Scientist: The target is a CheW-like domain-containing protein from Actinomycetota: MSSYVTFTVDDGLYGVDVQRVQEALRAHARTRVPLAPEGVAGLVNLRGQVVLTVDLRPRLGLPPVGEDAQQMMVVVQVGGETVSLLVDEIGDVVDVEPDRVEAPPDTLDPAIRPLIRAACTLDERLLLVLDVDEAAAA

The starting design is a 65-residue minibinder: RPPTYRVLEDRGRVLILEDDGNIWREELDDRDRPRLILRKDGLEIEFRVDGRATRVRWRPLSELQ

Structure prediction before any mutation:
């Protein structure tokens, strides 16, 4: 079985391998980083650890929302580092047979294709599996 | 929205900035993208170029001279 923590950004359903996920929680206020690369939403303090937060909305070609939108964070491990991904809402954890994990669809927006490593058809929607290394890179 | 920071020094590929009472040193690559960002209190953010993840760490006290 392949297990994914799922979440939404705008209309899209995305997932990350559960083994890469440290936790998912309501988004904390961010401290701004001046001149940070596009997609960097700032820094959060998680139990004394300062963690970079990447906003998936700009990475997916969408405008950011304000902190009043009460977004969620998915905290992931990438190459020995901890990075927080800012997302709209947390979904279910889903289990799929590994042989049902397919290449990303040809109809995928070229702008986001580098961020997507796989796709899975769930009952009534497509789950897009993020390339966590690419998605978390600033 | 207008930027919240103020440039204190511009040395080309090194900028010294003030933002909300914090002093930052930002080192840029040849495309003006930040690669190393330092806050005066010791926080370091490194945007790595070899496909490795961005690193955030506190610099050891020995490096804060």
């Amino acid at each position: 079985m392949s297990s994914y923590v799922t979440f939404t950004v705008d209309d899209g359903l995305y997932g990350v391998d559960v083994q890469r996920v440290q936790e998912a929680l309501r988004a904390h206020a961010r401290t701004r980083v001046p001149l940070a690369p596009e997609g960097v939403a700032g820094l959060v303090n998680l139990r004394g650890q300062v963690v970079l937060t990447v906003d998936l909305r700009p990475r997916l070609g969408l405008p950011p929302v304000g902190e009043d939108a009460q977004q969620m964070m998915v905290v992931v491990q990438v190459g020995g580092e901890t990075v927080s991904l800012l997302v709209d809402e947390i979904g279910d954890v889903v289990d799929v047979e590994p042989d049902r994990v397919e290449a990303p669809p040809d109809t995928l927006d070229p702008a986001i294709r580098p961020l997507i490593r796989a796709a899975c058809t769930l009952d009534e929607r497509l789950l897009l599996v993020l390339d966590v290394d690419e998605a978390a890179a600033a | 929205r207008p930027p919240t920071y103020r440039v204190l020094e511009d040395r080309g590929r090194v900028l010294i900035l003030e933002d909300d009472g914090n002093i930052w040193r930002e080192e840029l690559d040849d495309r003006d993208r930040p690669r190393l960002i330092l806050r005066k209190d010791g926080l370091e953010i490194e945007f790595r170029v070899d496909g490795r993840a961005t690193r955030v760490r506190w610099r050891p006290l020995s490096e804060l001279q």

How does it sit?

Colleague: All structures and outcomes here are computed predictions, plausible but unconfirmed by measurement. The binder lays its strands across the target. Binder Y5, L17 and W24 gather around target loop residues V33, P34 and L35, and binder D19 forms a salt bridge with target R32. Binder F47 meets target P37, V40 and A138, while binder V56 and W58 cover target V50.

Scientist: Does it bind better with V49R and A53R?

Colleague: Yes, it is predicted to, and this becomes the parent, the design we build on. Binder R49 reaches target P37, where valine had no steady contact. Binder A53 lay against target V78 and E81, whereas arginine only grazes target V78 and A138. The pose also shifts, and binder K40 gains a hydrogen bond to target T31. Neither replacement can take sole credit.

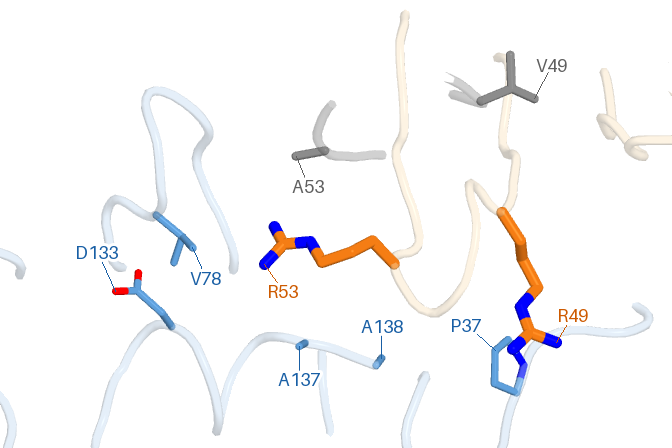
A53R and V49R near target P37, V78 and A138, with the old binder laid onto the new pose (old side chains gray, new ones orange, target residues blue). Here and below, any dashes link polar atoms that lie close in one sampled model; some don't hold up in repeat predictions, and the text doesn't count them.

Scientist: Are K40H and R57D together beneficial, detrimental or neutral?

Colleague: Detrimental, in the prediction. Histidine loses the hydrogen bond to target T31, and aspartate loses the salt bridge binder R57 makes with target E81, bringing a like charge instead. Either loss could matter.

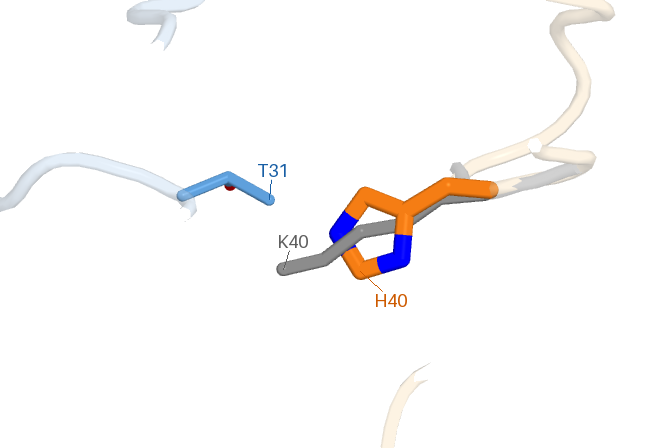
K40H beside target T31.

Scientist: Would L36F with R57Y mature affinity?

Colleague: No, predicted affinity erodes. Phenylalanine keeps leucine's contact with target P34 and adds target L35, but tyrosine gives up the bridge to target E81. The added nonpolar contact apparently fails to compensate.

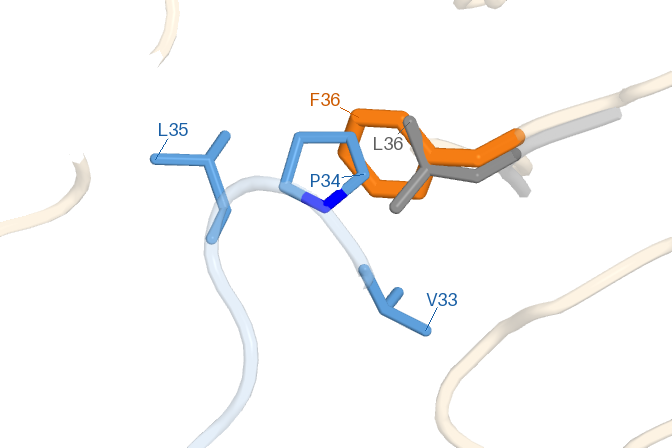
L36F beside target V33, P34 and L35.

Scientist: Is binding better with W58V alone?

Colleague: No, it is predicted to be worse. Tryptophan spans target Q49 and V50, while valine reaches only the latter, and binder K40 also loses its hydrogen bond to target T31. The broad ring seems to cover this target strand as a small side chain cannot.

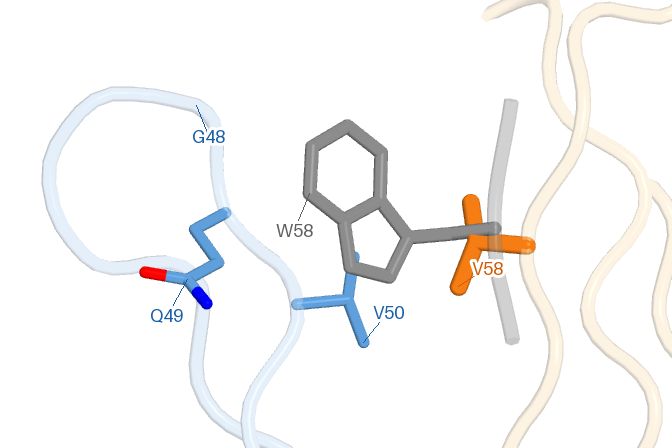
W58V beside target G48, Q49 and V50.

Scientist: How would you label R49D with R53E?

Colleague: Strongly detrimental, as modelled. The parent's arginines lie by target P37, V78 and A138, but the variant cannot be placed reliably. Two new acids might be repelled by nearby target carboxylates, though that is inference.

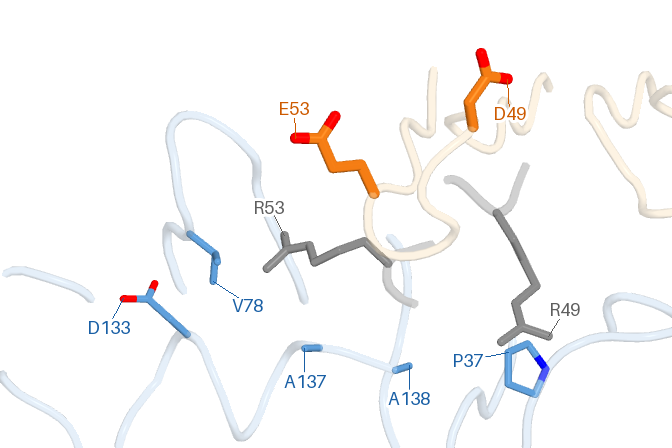
R49D and R53E, laid onto the parent's pose, near target P37, V78, D133 and A138.

Scientist: Do R49M and W58V count as affinity maturation?

Colleague: No, predicted affinity falls sharply. Methionine still touches target P37, while valine again loses target Q49, and the bond to target T31 disappears. This fares worse than W58V alone, suggesting binder R49 offers something beyond nonpolar contact, perhaps its charge.

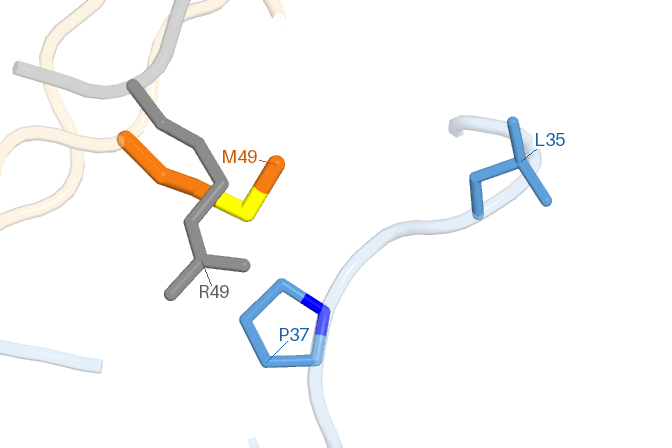
R49M beside target L35 and P37.

Scientist: Does it bind better with R57Y and W58L?

Colleague: No, modelled binding is worse. Tyrosine drops the bridge to target E81, and leucine holds target V50 but not Q49. Being hydrophobic may not suffice at binder position 58, though this round cannot separate the effects.

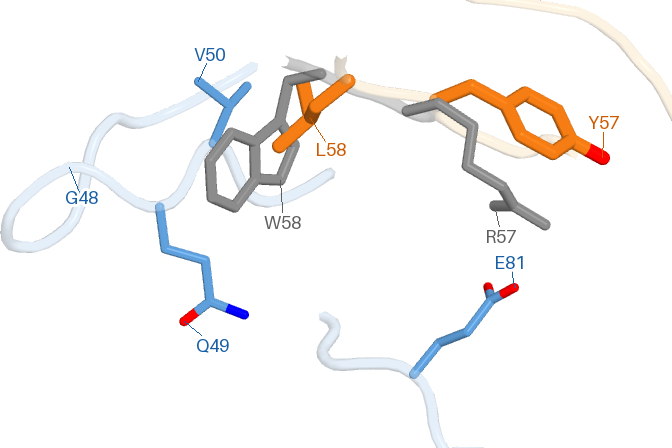
R57Y and W58L near target Q49, V50 and E81.

Scientist: Which label fits R57I with S62E?

Colleague: Detrimental, by prediction. Isoleucine cannot pair with target E81, and binder loop position 62 has no steady target contact before or after. Losing this parent's bridge is a plausible cause, although the added negative charge could contribute.

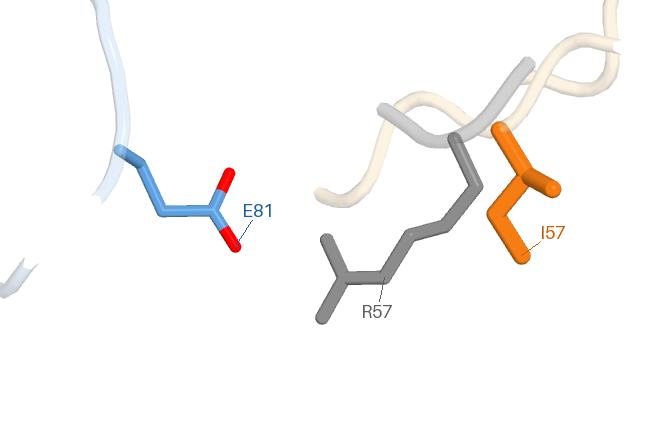
R57I beside target E81.

Scientist: Would D19E with F47Y be affinity-maturing?

Colleague: No, expected affinity erodes severely. In the parent, binder D19 pairs with target R32 and touches target P34, while binder F47 nestles against target V33, A36 and V40. The variant has no dependable placement. A longer acid might spoil the pairing, or a hydroxyl might suit that nonpolar patch poorly.

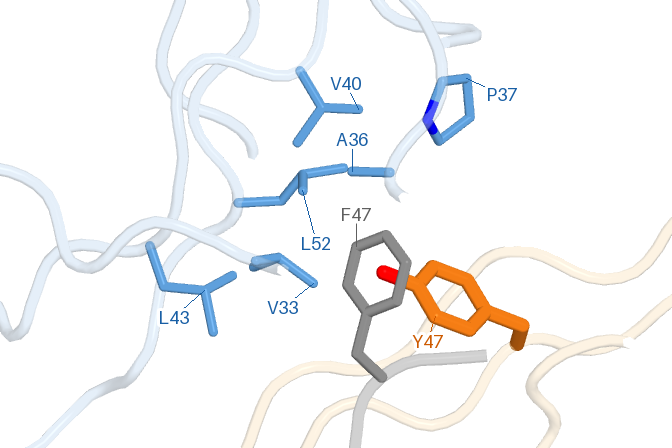
F47Y, laid onto the parent's pose, near target V33, A36 and V40.

Scientist: Does L15R improve binding?

Colleague: Yes, predicted binding improves, and R15 joins the parent. Leucine had no steady target contact, and arginine only brushes target L35. Elsewhere, binder W58 gains a hydrogen bond to the backbone of target G48, and binder D19 takes over from D20 in resting against target R32. The benefit may be indirect.

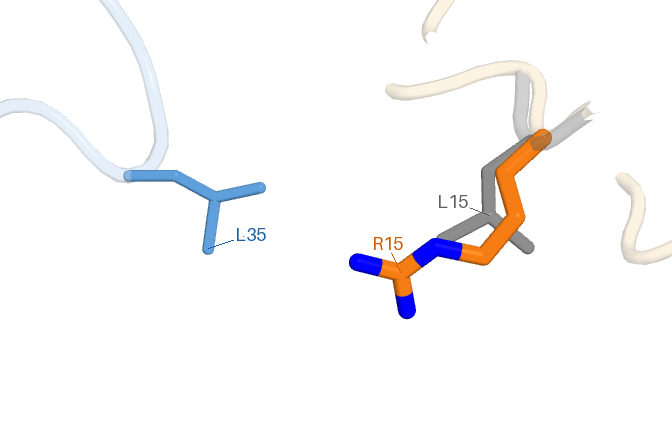
L15R beside target L35.

Scientist: Is W24H with I45M beneficial, detrimental or neutral?

Colleague: Heavily detrimental, as computed. Binder W24, on the third strand, covers target V33 and P34, and binder I45, on the fifth, meets target V50. The variant's position is too uncertain to read contacts from. A smaller, more polar ring may cover the target loop poorly, but the flexible methionine could share the blame.

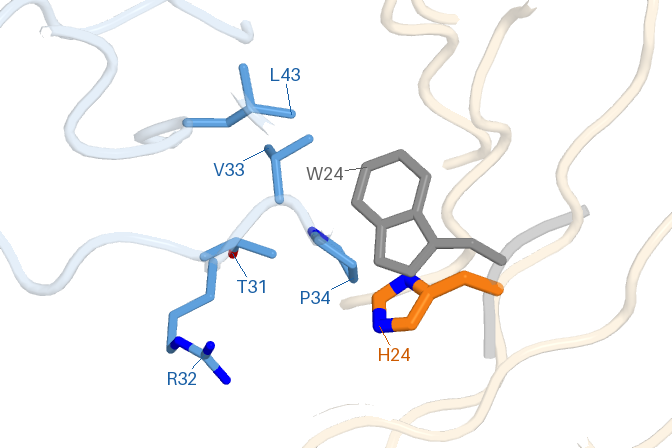
W24H beside target R32, V33 and P34.

Scientist: Would T4E mature affinity?

Colleague: No, predicted affinity stays about flat, so the parent keeps T4 in its loop. Glutamate retains threonine's contact with target R32 and adds a salt bridge. Perhaps the cost of shedding water offsets the attraction.

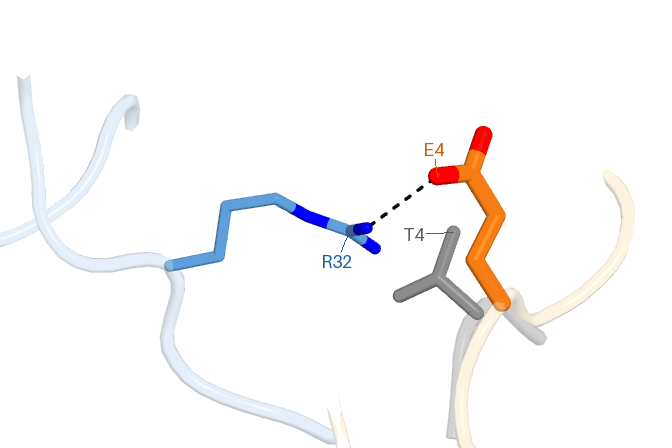
T4E beside target R32.

Scientist: Does it bind better with F47V and R57A?

Colleague: Yes, modelled binding is better, and both pass into the parent. Valine keeps target V33 and lets go of A36. Alanine has no steady contact, but binder R57 only skims target E81 by now, so there is probably little to lose. Meanwhile binder loop residue R52 gains a salt bridge with target E134, contact with A137 and a backbone hydrogen bond with A138. Smaller side chains may let the binder settle against the target's C-terminal end, though their separate shares are unknown.

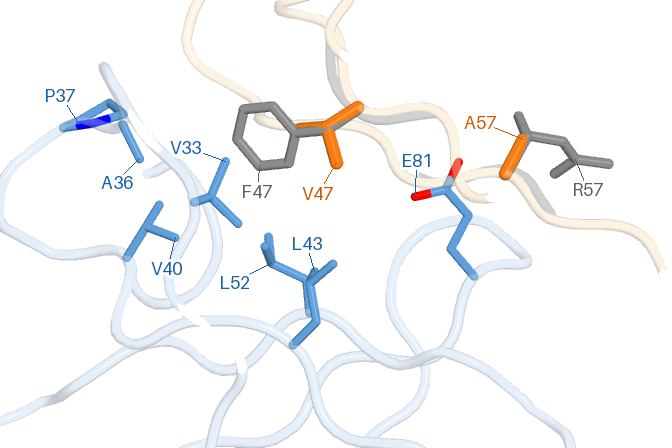
F47V and R57A near target V33, A36, V40 and E81.

Scientist: What label goes on R53L with W58I?

Colleague: Strongly detrimental, in the prediction. Binder R53 now forms a salt bridge with target E81, and leucine loses it while still touching target A137. Isoleucine keeps target V50 but gives up G48 and Q49, and neighbouring binder residues R52, R55 and V56 lose contacts too. Much of the sixth strand appears to loosen.

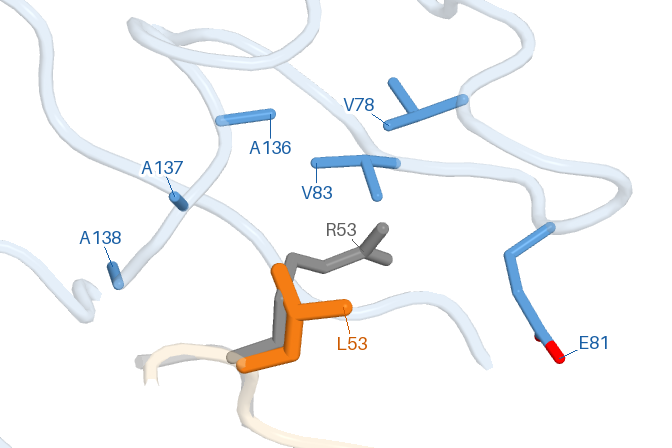
R53L near target V78, E81 and A137.

Scientist: Is R53A alone an affinity-maturing change?

Colleague: No, computed affinity is about level, and the parent retains R53. Alanine keeps target A137 but loses the bridge to target E81, and binder R52 and R55 shed some contacts. That bridge therefore seems dispensable, which points toward W58I in the previous round without clearing the leucine.

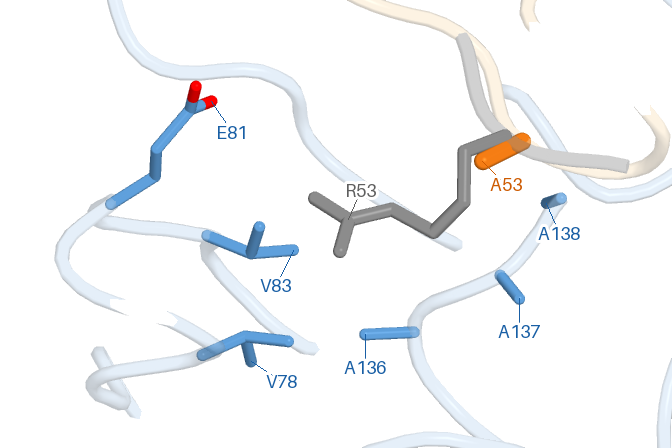
R53A near target V78, E81 and A137.

Scientist: Is binding better with Y5I and L17W?

Colleague: No, it is expected to be far worse. Binder Y5 spans target P34 and L35, while isoleucine reaches only P34. On the binder's second strand, tryptophan trades leucine's contact with target P34 for L35. Both target residues are still touched, so the contacts hardly explain so large a drop. The exact fit may matter.

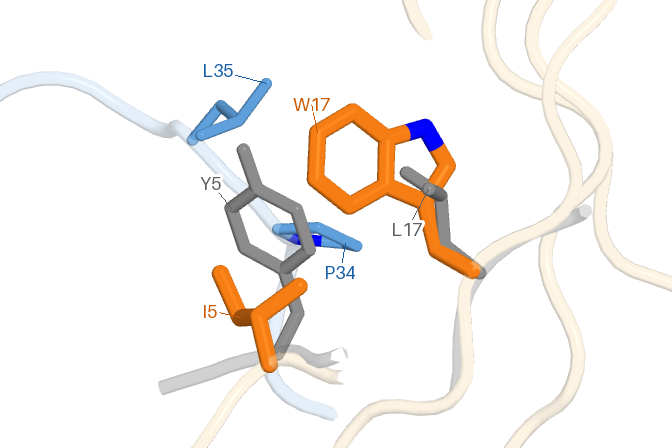
Y5I and L17W beside target P34 and L35.

Scientist: How would you classify T4Q with L38N?

Colleague: Highly detrimental, as modelled. Glutamine keeps the contact and hydrogen bond threonine now has with target R32, and adds a backbone hydrogen bond. Asparagine loses leucine's slight touch on target T31, and binder K40, I45 and V47 come away from target T31, V50 and V33 respectively. Binder L38 may support that face from the fourth strand, but this round does not isolate it.

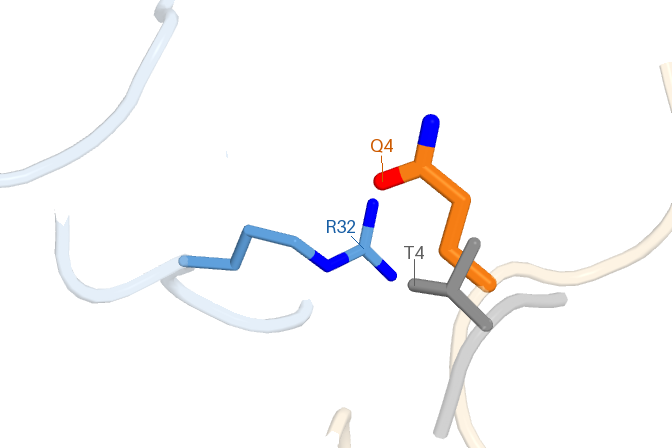
T4Q beside target R32.

Scientist: Would K40V with V47F mature affinity?

Colleague: No, predicted affinity drops steeply. Valine cannot make lysine's hydrogen bond to target T31. Phenylalanine adds target A36 and V40 to V33, yet binder R52 loses target A137 and A138, and binder R53 its bridge to target E81. This fits the idea that bulk at binder position 47 holds the target's end away, although K40V could also be responsible.

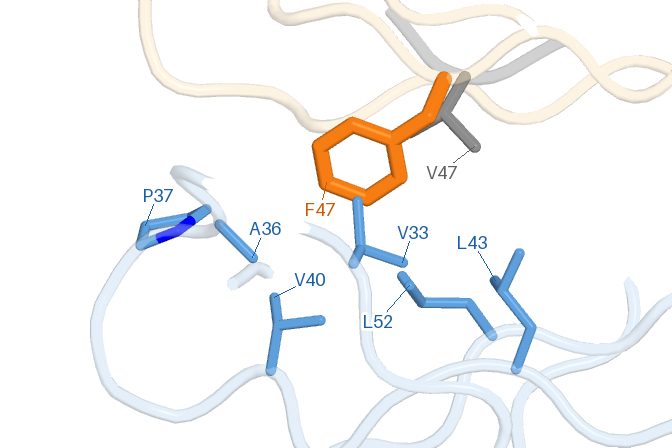
V47F near target V33, A36 and V40.

Scientist: Which design comes out best overall?

Colleague: The one carrying L15R, F47V, V49R, A53R and R57A, predicted to bind far better than the start, with a confidently modelled interface: RPPTYRVLEDRGRVRILEDDGNIWREELDDRDRPRLILRKDGLEIEVRRDGRRTRVAWRPLSELQ

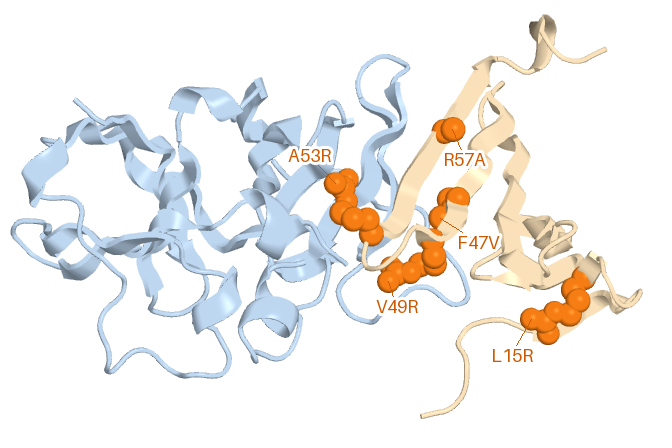
The whole final complex, with the target pale blue, the binder pale orange and side chains that differ from the start as orange spheres.

Scientist: So what does this target want from a binder?

Colleague: The predictions favor a close nonpolar fit around target V33, P34 and L35, supplied by binder Y5, L17, W24 and L36. Beside it, they favor the short acid of binder D19 against target R32 and a hydrogen bond donor, binder K40, at target T31. Target G48, Q49 and V50 suit the broad ring of binder W58, with nonpolar I45 and V56 alongside. Toward the target's C-terminal end, the favored combination is binder R49 and R52 with compact V47 and A57, while binder position 53 accepts arginine or alanine.

They disfavor aliphatic substitutes for binder W58 and acids at binder positions 49 and 53 together. Paired replacements also advise caution about making binder W24, L38 or position 47 more polar. An extra salt bridge, as at binder position 4, need not improve predicted binding.